# Designing a nanobody against a Helicobacter plasmid stabilization protein

Target, a plasmid stabilization protein from unclassified Helicobacter: MQLLITDRFEYELSRILVFIAKNNPQNAIDFKNSLMIKLQNTISMPYACRISAKFNQENIREFIFKGYTIIYKITENIELLGIYRDNIWGS

Starting nanobody, numbered sequentially along the chain: EVQLVESGGGLVQAGGSLRLFCAASGFPISIIAMAWLRQAPGKRREWVAMISLTGKTDYADSVKDRFTISRDNAKNTVSLQMNSLKPEDTAIYFCAAGPNLLRLRSNKVLHWGQGTQVTVSS

The two are predicted to dock like this:
């Protein structure tokens, strides 16, 4: 089982990292590295995360990382679908 | 204070090789996609090669298997190894950075280099 990173996910992640780097470039590097470690751990137990409320499908899961929601799809591999700030759900 | 500075351009005979370098300052290249584009006299600027923040690469069909993009995060540089050069590769080569360079039709480039001339003689 491998990690497949979509163009959408890369775009969204890069925008987040550029935003963080404006204040502190090292914080952006640390964010990316920590996220990649979390993603590697997720590969070992892909169904442990909650079902994404956005898609409501058994094989589409999500988790929260430093205030961001990461959504992925489970097939033969783990496909990263997107990363966004989840600050509008609890208004 | 964000700068991209290209180097390594020059005159080379057809069939030869050349290595371009792009030195970035003011931001870490590990957090963004990096690309090489080129512009021949009288032509539109065209994309050449891209490397994503996770290391995925893509190439224009005209340079595939001849050019290799790579990134050195420790030196904050991107390079373009150009082999089997042809006169049609003659152009000004530009380094670019942006969040989504896989879709170069969109104007998503955040930073441009000044360019380096590559001239391939027959």
């Amino acid at each position: 089982m491998q990690l497949l990173i979509t163009d959408r996910f890369e775009y969204e992640l890069s925008r987040i990292l550029v935003f963080i780097a404006k204040n502190n470039p090292q914080n952006a590097i640390d964010f990316k590295n920590s996220l990649m470690i979390k993603l590697q751990n997720t590969i070992s137990m892909p169904y442990a995360c909650r079902i994404s409320a956005k898609f409501n499908q058994e094989n589409i899961r999500e988790f929260i990382f430093k205030g961001y929601t990461i959504i992925y799809k489970i097939t033969e591999n783990i496909e990263l679908l997107g990363i966004y700030r989840d600050n509008i759900w609890g208004s | 204070e964000v700068q991209l500075v290209e180097s390594g351009g020059g005159l080379v005979q057809a069939g030869g090789s050349l290595r371009l370098f792009c030195a970035a300052s003011g931001f870490p290249i590990s957090i963004i996609a990096m690309a090489w584009l080129r512009q021949a006299p009288g032509k539109r600027r065209e994309w050449v090669a891209m490397i994503s923040l996770t290391g995925k690469t893509d190439y224009a069909d005209s340079v595939k298997d001849r050019f290799t993009i790579s990134r050195d995060n420790a030196k904050n540089t991107v390079s373009l190894q150009m082999n089997s050069l042809k006169p049609e590769d003659t152009a000004i080569y530009f380094c670019a950075a942006g969040p989504n360079l896989l879709r170069l039709r969109s104007n998503k480039v955040l930073h441009w280099g000044q360019g380096t001339q590559v001239t391939v003689s027959s």

All structures and outcomes here are computed predictions, untested by experiment.

## Step 1: Ile32Val, Ser52Pro, Lys56Val

Q: In the binder's CDR1 loop, Ile32 touches target Val18. In CDR2, Ser52 hydrogen-bonds to target Glu10, while Lys56 bonds to the target's Ile5 backbone and Asp7. What do these swaps do?

A: Predicted affinity falls sharply, and no reliable pose emerges. Removing two polar contact side chains may be responsible. The starting design remains the incumbent, the best so far.

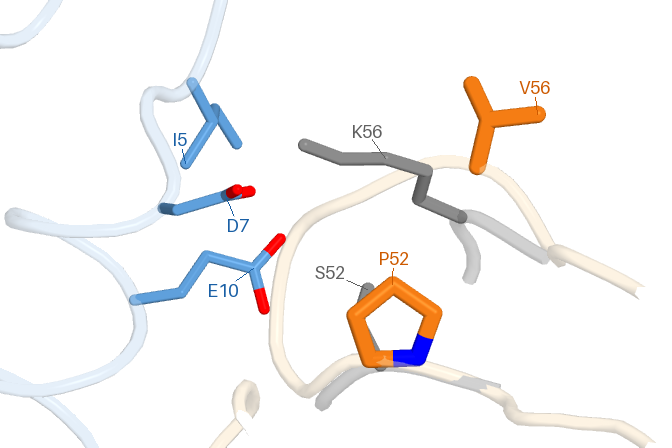
Lys56Val and Ser52Pro overlaid on the earlier pose, with old side chains gray, new ones orange, and target Ile5, Asp7 and Glu10 blue. These views use one predicted model apiece and draw its polar contacts as dashes; the discussion ignores those that don't recur across predictions.

## Step 2: Thr54Ser, Leu102Gly

Q: CDR2's Thr54 touches target Ile5 and hydrogen-bonds to Glu10, while CDR3's Leu102 rests against target Asp7. What if both shrink?

A: The ranking barely moves, so the incumbent stays. Gly102 loses contact, but Ser54 still bonds to Glu10, suggesting that serine's hydroxyl can stand in for threonine's.

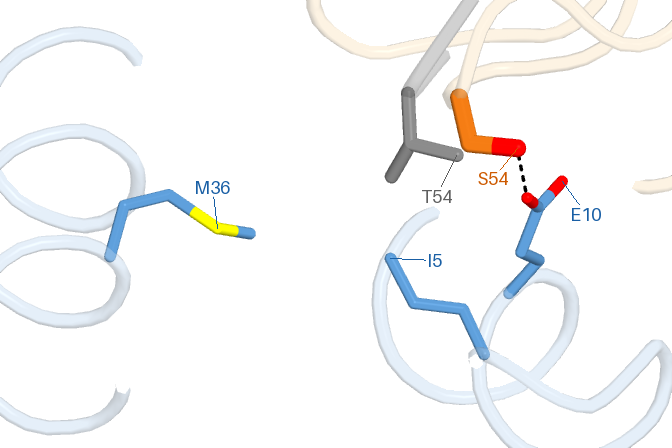
Thr54Ser beside target Ile5, Glu10 and Met36.

## Step 3: Ile32Val, Asn100Ser

Q: Binder Ile32 meets target Val18, and CDR3's Asn100 meets target Tyr11. How do shorter side chains fare?

A: Predicted affinity rises, and both swaps are kept. Val32 only grazes target Ser14 and Val18. Ser100 retains Tyr11 and hydrogen-bonds to target Asp7, as do the backbones of binder Leu101 and Leu102, while Lys56 loses its salt bridge there. Serine may let CDR3 settle around that carboxylate, though neither swap is tested alone.

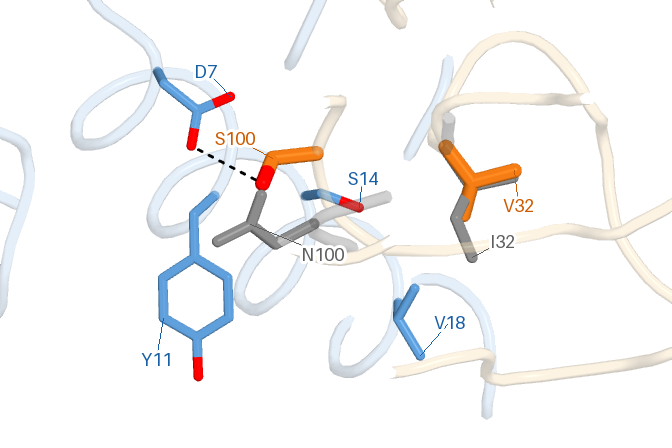
Asn100Ser and Ile32Val with target Asp7, Tyr11, Ser14 and Val18.

## Step 4: Ser106Asn

Q: CDR3's Ser106 makes no lasting contact with the target. Does asparagine change anything?

A: The modelled interaction is essentially unchanged, probably because Asn106 also stays clear of the target. The swap is dropped.

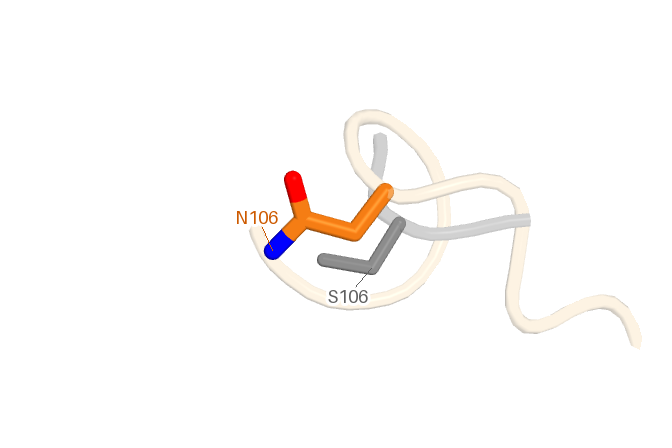
Ser106Asn, with no target residue near enough to draw.

## Step 5: Pro28Phe, Ile31His, Leu53Thr

Q: In CDR1, Pro28 lies against target Pro25 and Ile29, and Ile31 against Leu17 and Val18. CDR2's Leu53 meets target Glu10, Leu13 and Lys32. What if all three change?

A: The variant ranks far worse, cannot be placed reliably, and is discarded. Polar histidine and threonine may suit this largely hydrophobic surface poorly.

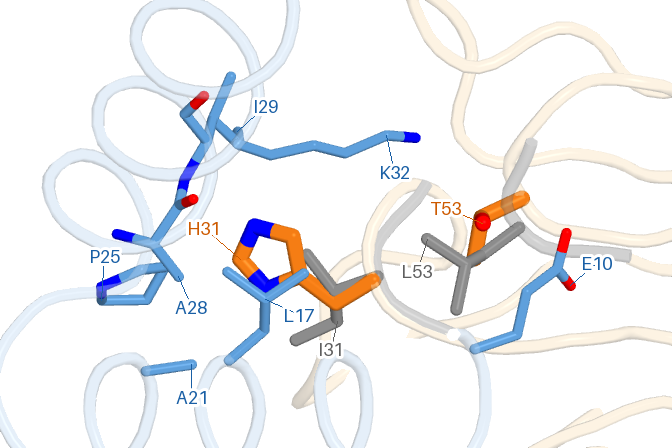
Ile31His and Leu53Thr overlaid on the earlier pose, near target Glu10, Leu17, Ile29 and Lys32.

## Step 6: Ser30Asp, Leu53Tyr, Leu102His

Q: The backbones of binder Ser30 and Leu53 hydrogen-bond to target Lys32, and that of Leu102 to target Asp7. Do their side chains matter?

A: Together, the swaps are predicted to impair binding severely and are dropped. No trustworthy pose remains, so crowding by tyrosine is only a guess.

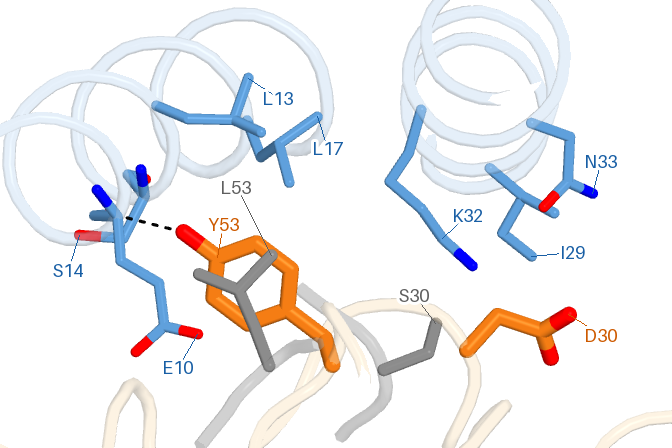
Leu53Tyr and Ser30Asp near target Glu10, Leu13, Ile29 and Lys32.

## Step 7: Gly98Ala, Leu102Glu, Arg103Ala

Q: In CDR3, Gly98 grazes target Ser14, Leu102 touches target Asp7, and Arg103 leans on target Tyr11. How does a more negative loop fare?

A: It ranks better and becomes the incumbent. The new residues keep the same partners, while Thr54 gains a backbone hydrogen bond to target Glu10. These contacts do not clearly explain the gain, particularly with glutamate beside an aspartate.

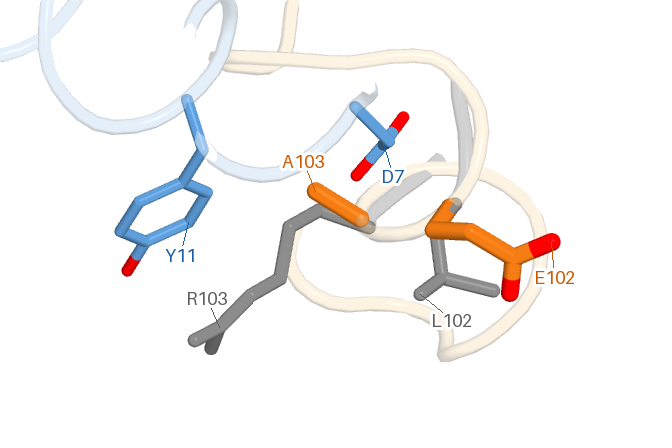
Leu102Glu and Arg103Ala beside target Asp7 and Tyr11.

## Step 8: Pro28Ser, Ile31Leu, Thr54Val

Q: Binder Pro28 and Ile31 cover the target's hydrophobic patch, and Thr54 bonds to target Glu10. What follows from replacing them?

A: Predicted affinity falls steeply, with no dependable pose, and the incumbent holds. Valine lacks threonine's hydroxyl, but the CDR1 swaps could matter as much.

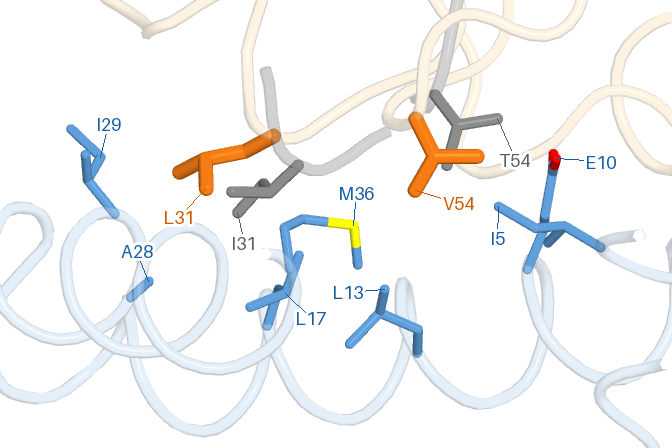
Ile31Leu and Thr54Val near target Ile5, Glu10, Leu17 and Ile29.

## Step 9: Val32Ile, Ser52Arg, Ser100Gln

Q: Binder Val32 brushes target Ser14 and Val18, while Ser52 and Ser100 hydrogen-bond to target Glu10 and Asp7, respectively. What if each grows?

A: The modelled interaction gets much weaker, so nothing is kept. Arg52 forms salt bridges with both acids, yet Gln100 lacks the Asp7 bond, and binder Ile31 and Lys56 lose hydrogen bonds too. The added bulk may displace the loops.

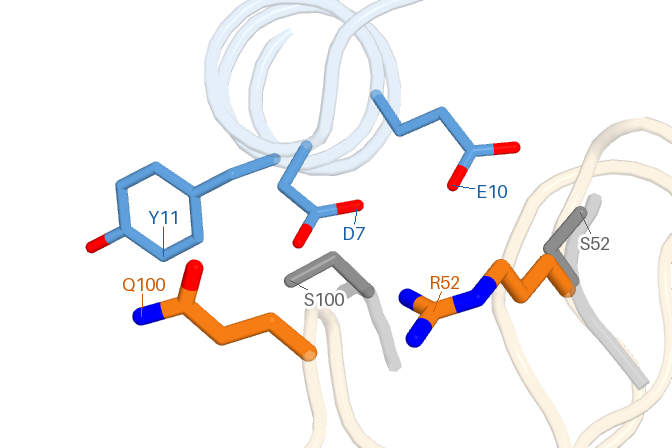
Ser100Gln and Ser52Arg with target Asp7, Glu10 and Tyr11.

## Step 10: Pro28Phe, Ile31Ser

Q: Binder Pro28 contacts target Pro25 and Ile29, and Ile31 contacts target Leu17 and Val18. What if the first grows and the second shrinks?

A: The pair is expected to reduce affinity greatly and is rejected. Phe28 loses Ile29 and Ser31 loses Val18, suggesting poorer hydrophobic coverage as the cause.

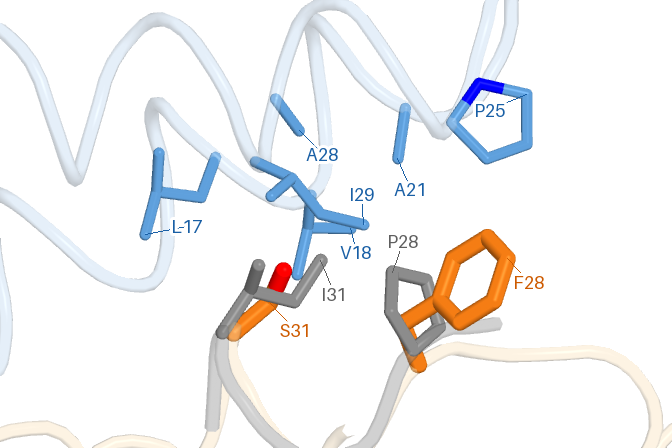
Ile31Ser and Pro28Phe near target Leu17, Val18, Pro25 and Ile29.

## Step 11: Pro28Asp, Ile31Val, Val32Asn

Q: Binder Pro28 and Ile31 sit on that same patch, with Val32 at its edge. How does a more polar CDR1 do?

A: It ranks far worse, has no credible pose, and is set aside. Burying aspartate and asparagine against nonpolar groups is plausibly costly.

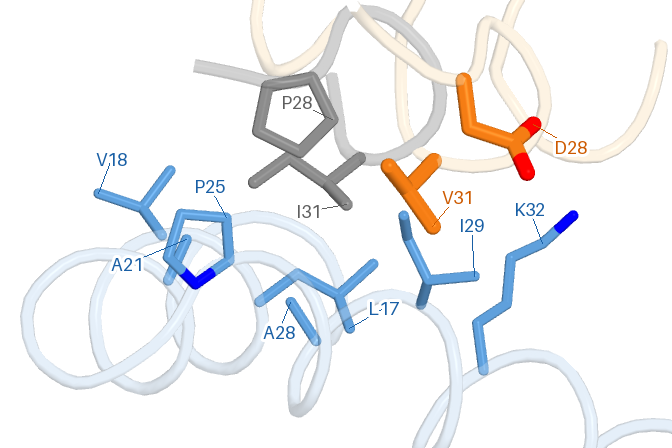
Ile31Val and Pro28Asp beside target Leu17, Val18, Pro25 and Ile29.

## Step 12: Leu53Phe, Pro99Gly, Glu102Arg

Q: Binder Leu53 nestles among target Glu10, Leu13 and Ser14. In CDR3, Pro99 meets target Tyr11, and Glu102 meets target Asp7. What does this trio do?

A: Predicted affinity falls a long way, leaving the incumbent in place. Backbone hydrogen bonds to target Lys32 and Asp7 disappear, and Arg102 forms no salt bridge. A bulky ring or a more flexible CDR3 could disturb the fit.

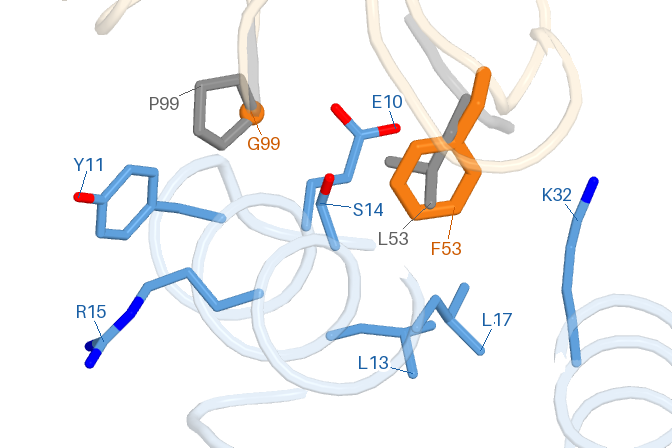
Leu53Phe and Pro99Gly among target Glu10, Tyr11, Leu13, Ser14 and Lys32.

## Step 13: Thr54Lys, Pro99Asp

Q: Binder Thr54 bonds to target Glu10, and Pro99 rests on target Tyr11. What if both become charged?

A: The modelled interaction gets far weaker, and neither swap stays. Asp99 also reaches target Ser14 and Arg15, but position 54 loses its side-chain bond to Glu10, and binder Leu53 and Lys56 lose hydrogen bonds. Lysine's length may unseat CDR2.

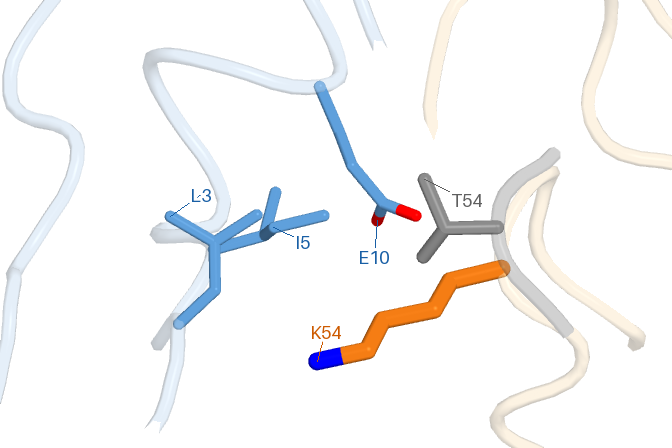
Thr54Lys beside target Leu3, Ile5 and Glu10.

## Step 14: Ser52Lys, Thr54Leu, Lys56Asn

Q: Binder Ser52 and Thr54 hydrogen-bond to target Glu10, and Lys56 to the target's Ile5 backbone. How does a rebuilt CDR2 compare?

A: It ranks worse and is dropped. All those bonds vanish, and Leu54's hydrophobic contact with target Ile5 and Met36 apparently cannot compensate.

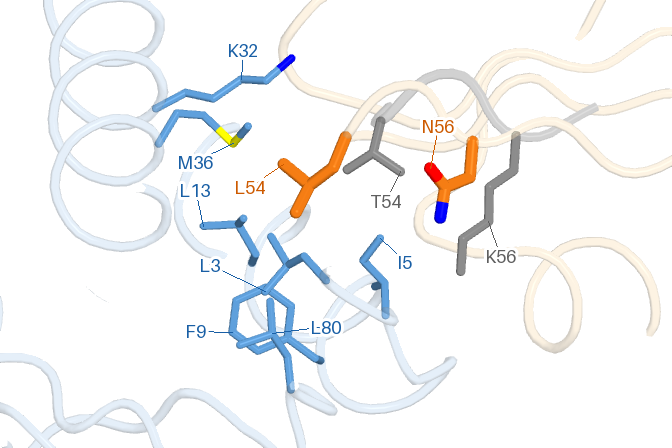
Thr54Leu and Lys56Asn near target Ile5, Leu13 and Met36.

## Step 15: Lys56Ile, Leu101Lys, Leu110Glu

Q: Binder Lys56 bonds to target Ile5, Leu101's backbone bonds to target Asp7, and CDR3's Leu110 has no stable partner. What do these swaps bring?

A: Predicted affinity holds about level, and the incumbent stays. Ile56 only brushes target Glu10, suggesting the Ile5 bond is dispensable. Lys101 keeps the backbone bond to Asp7.

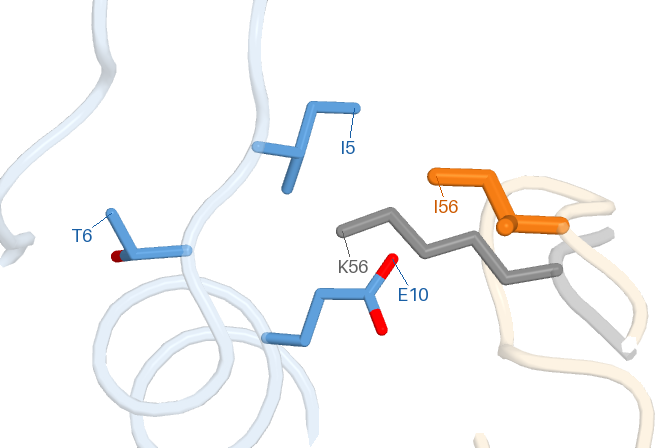
Lys56Ile beside target Ile5, Thr6 and Glu10.

## Step 16: Pro99Tyr

Q: Binder Pro99 touches only target Tyr11. What does an aromatic side chain do here?

A: It is predicted to improve binding and is kept. Tyr99 spreads across target Tyr11, Ser14, Arg15 and Val18. Glycine and aspartate also reached beyond Tyr11, in combinations that ranked far worse, but tyrosine's ring probably covers this helix face more fully.

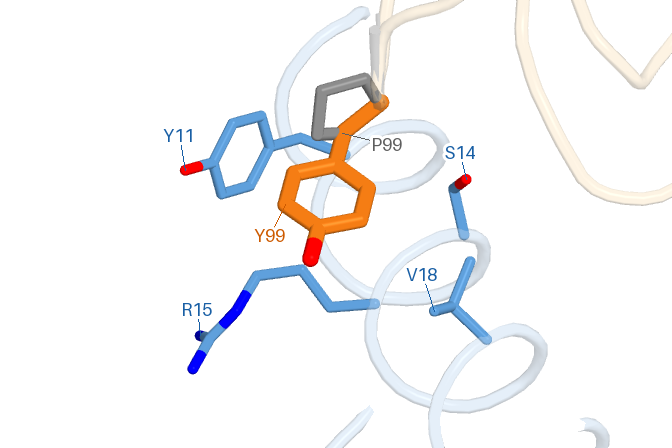
Pro99Tyr against target Tyr11, Ser14, Arg15 and Val18.

## The final design

The best design carries Ile32Val, Gly98Ala, Pro99Tyr, Asn100Ser, Leu102Glu and Arg103Ala. It ranks far better than the start, with a confidently predicted interface.

Final sequence: EVQLVESGGGLVQAGGSLRLFCAASGFPISIVAMAWLRQAPGKRREWVAMISLTGKTDYADSVKDRFTISRDNAKNTVSLQMNSLKPEDTAIYFCAAAYSLEALRSNKVLHWGQGTQVTVSS

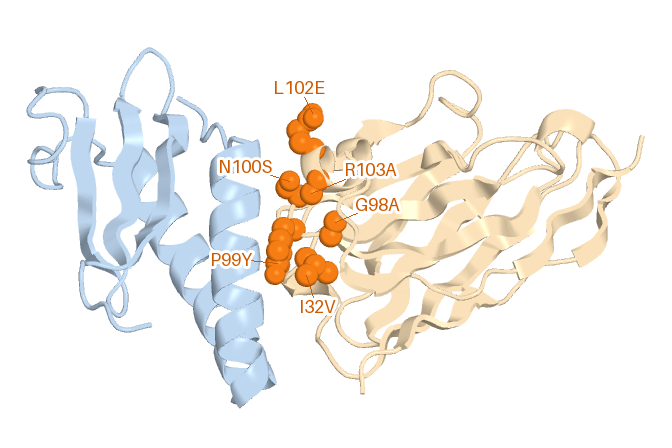
The final complex, with the target pale blue, the binder pale orange and changed side chains as orange spheres.

## What this target wants

In CDR1, the predictions favor nonpolar Pro28 and Ile31 over target Leu17, Val18, Pro25 and Ile29. In CDR2, they favor small hydroxyl side chains at 52 and 54 for target Glu10, with Leu53 against target Leu13. These positions change only in combinations, so their individual roles are inferred.

In CDR3, they favor Tyr99 along the target helix, the only gain traced to a single swap, and a small Ser100 that joins the backbone at 101 and 102 in holding target Asp7. Binder positions 56, 101, 106 and 110 appear more tolerant.

The predictions argue against making the CDR1 contacts polar, replacing Leu53 with an aromatic or polar residue, or trading the hydroxyls at 52 and 54 for long cationic side chains, however inviting the target's acids look.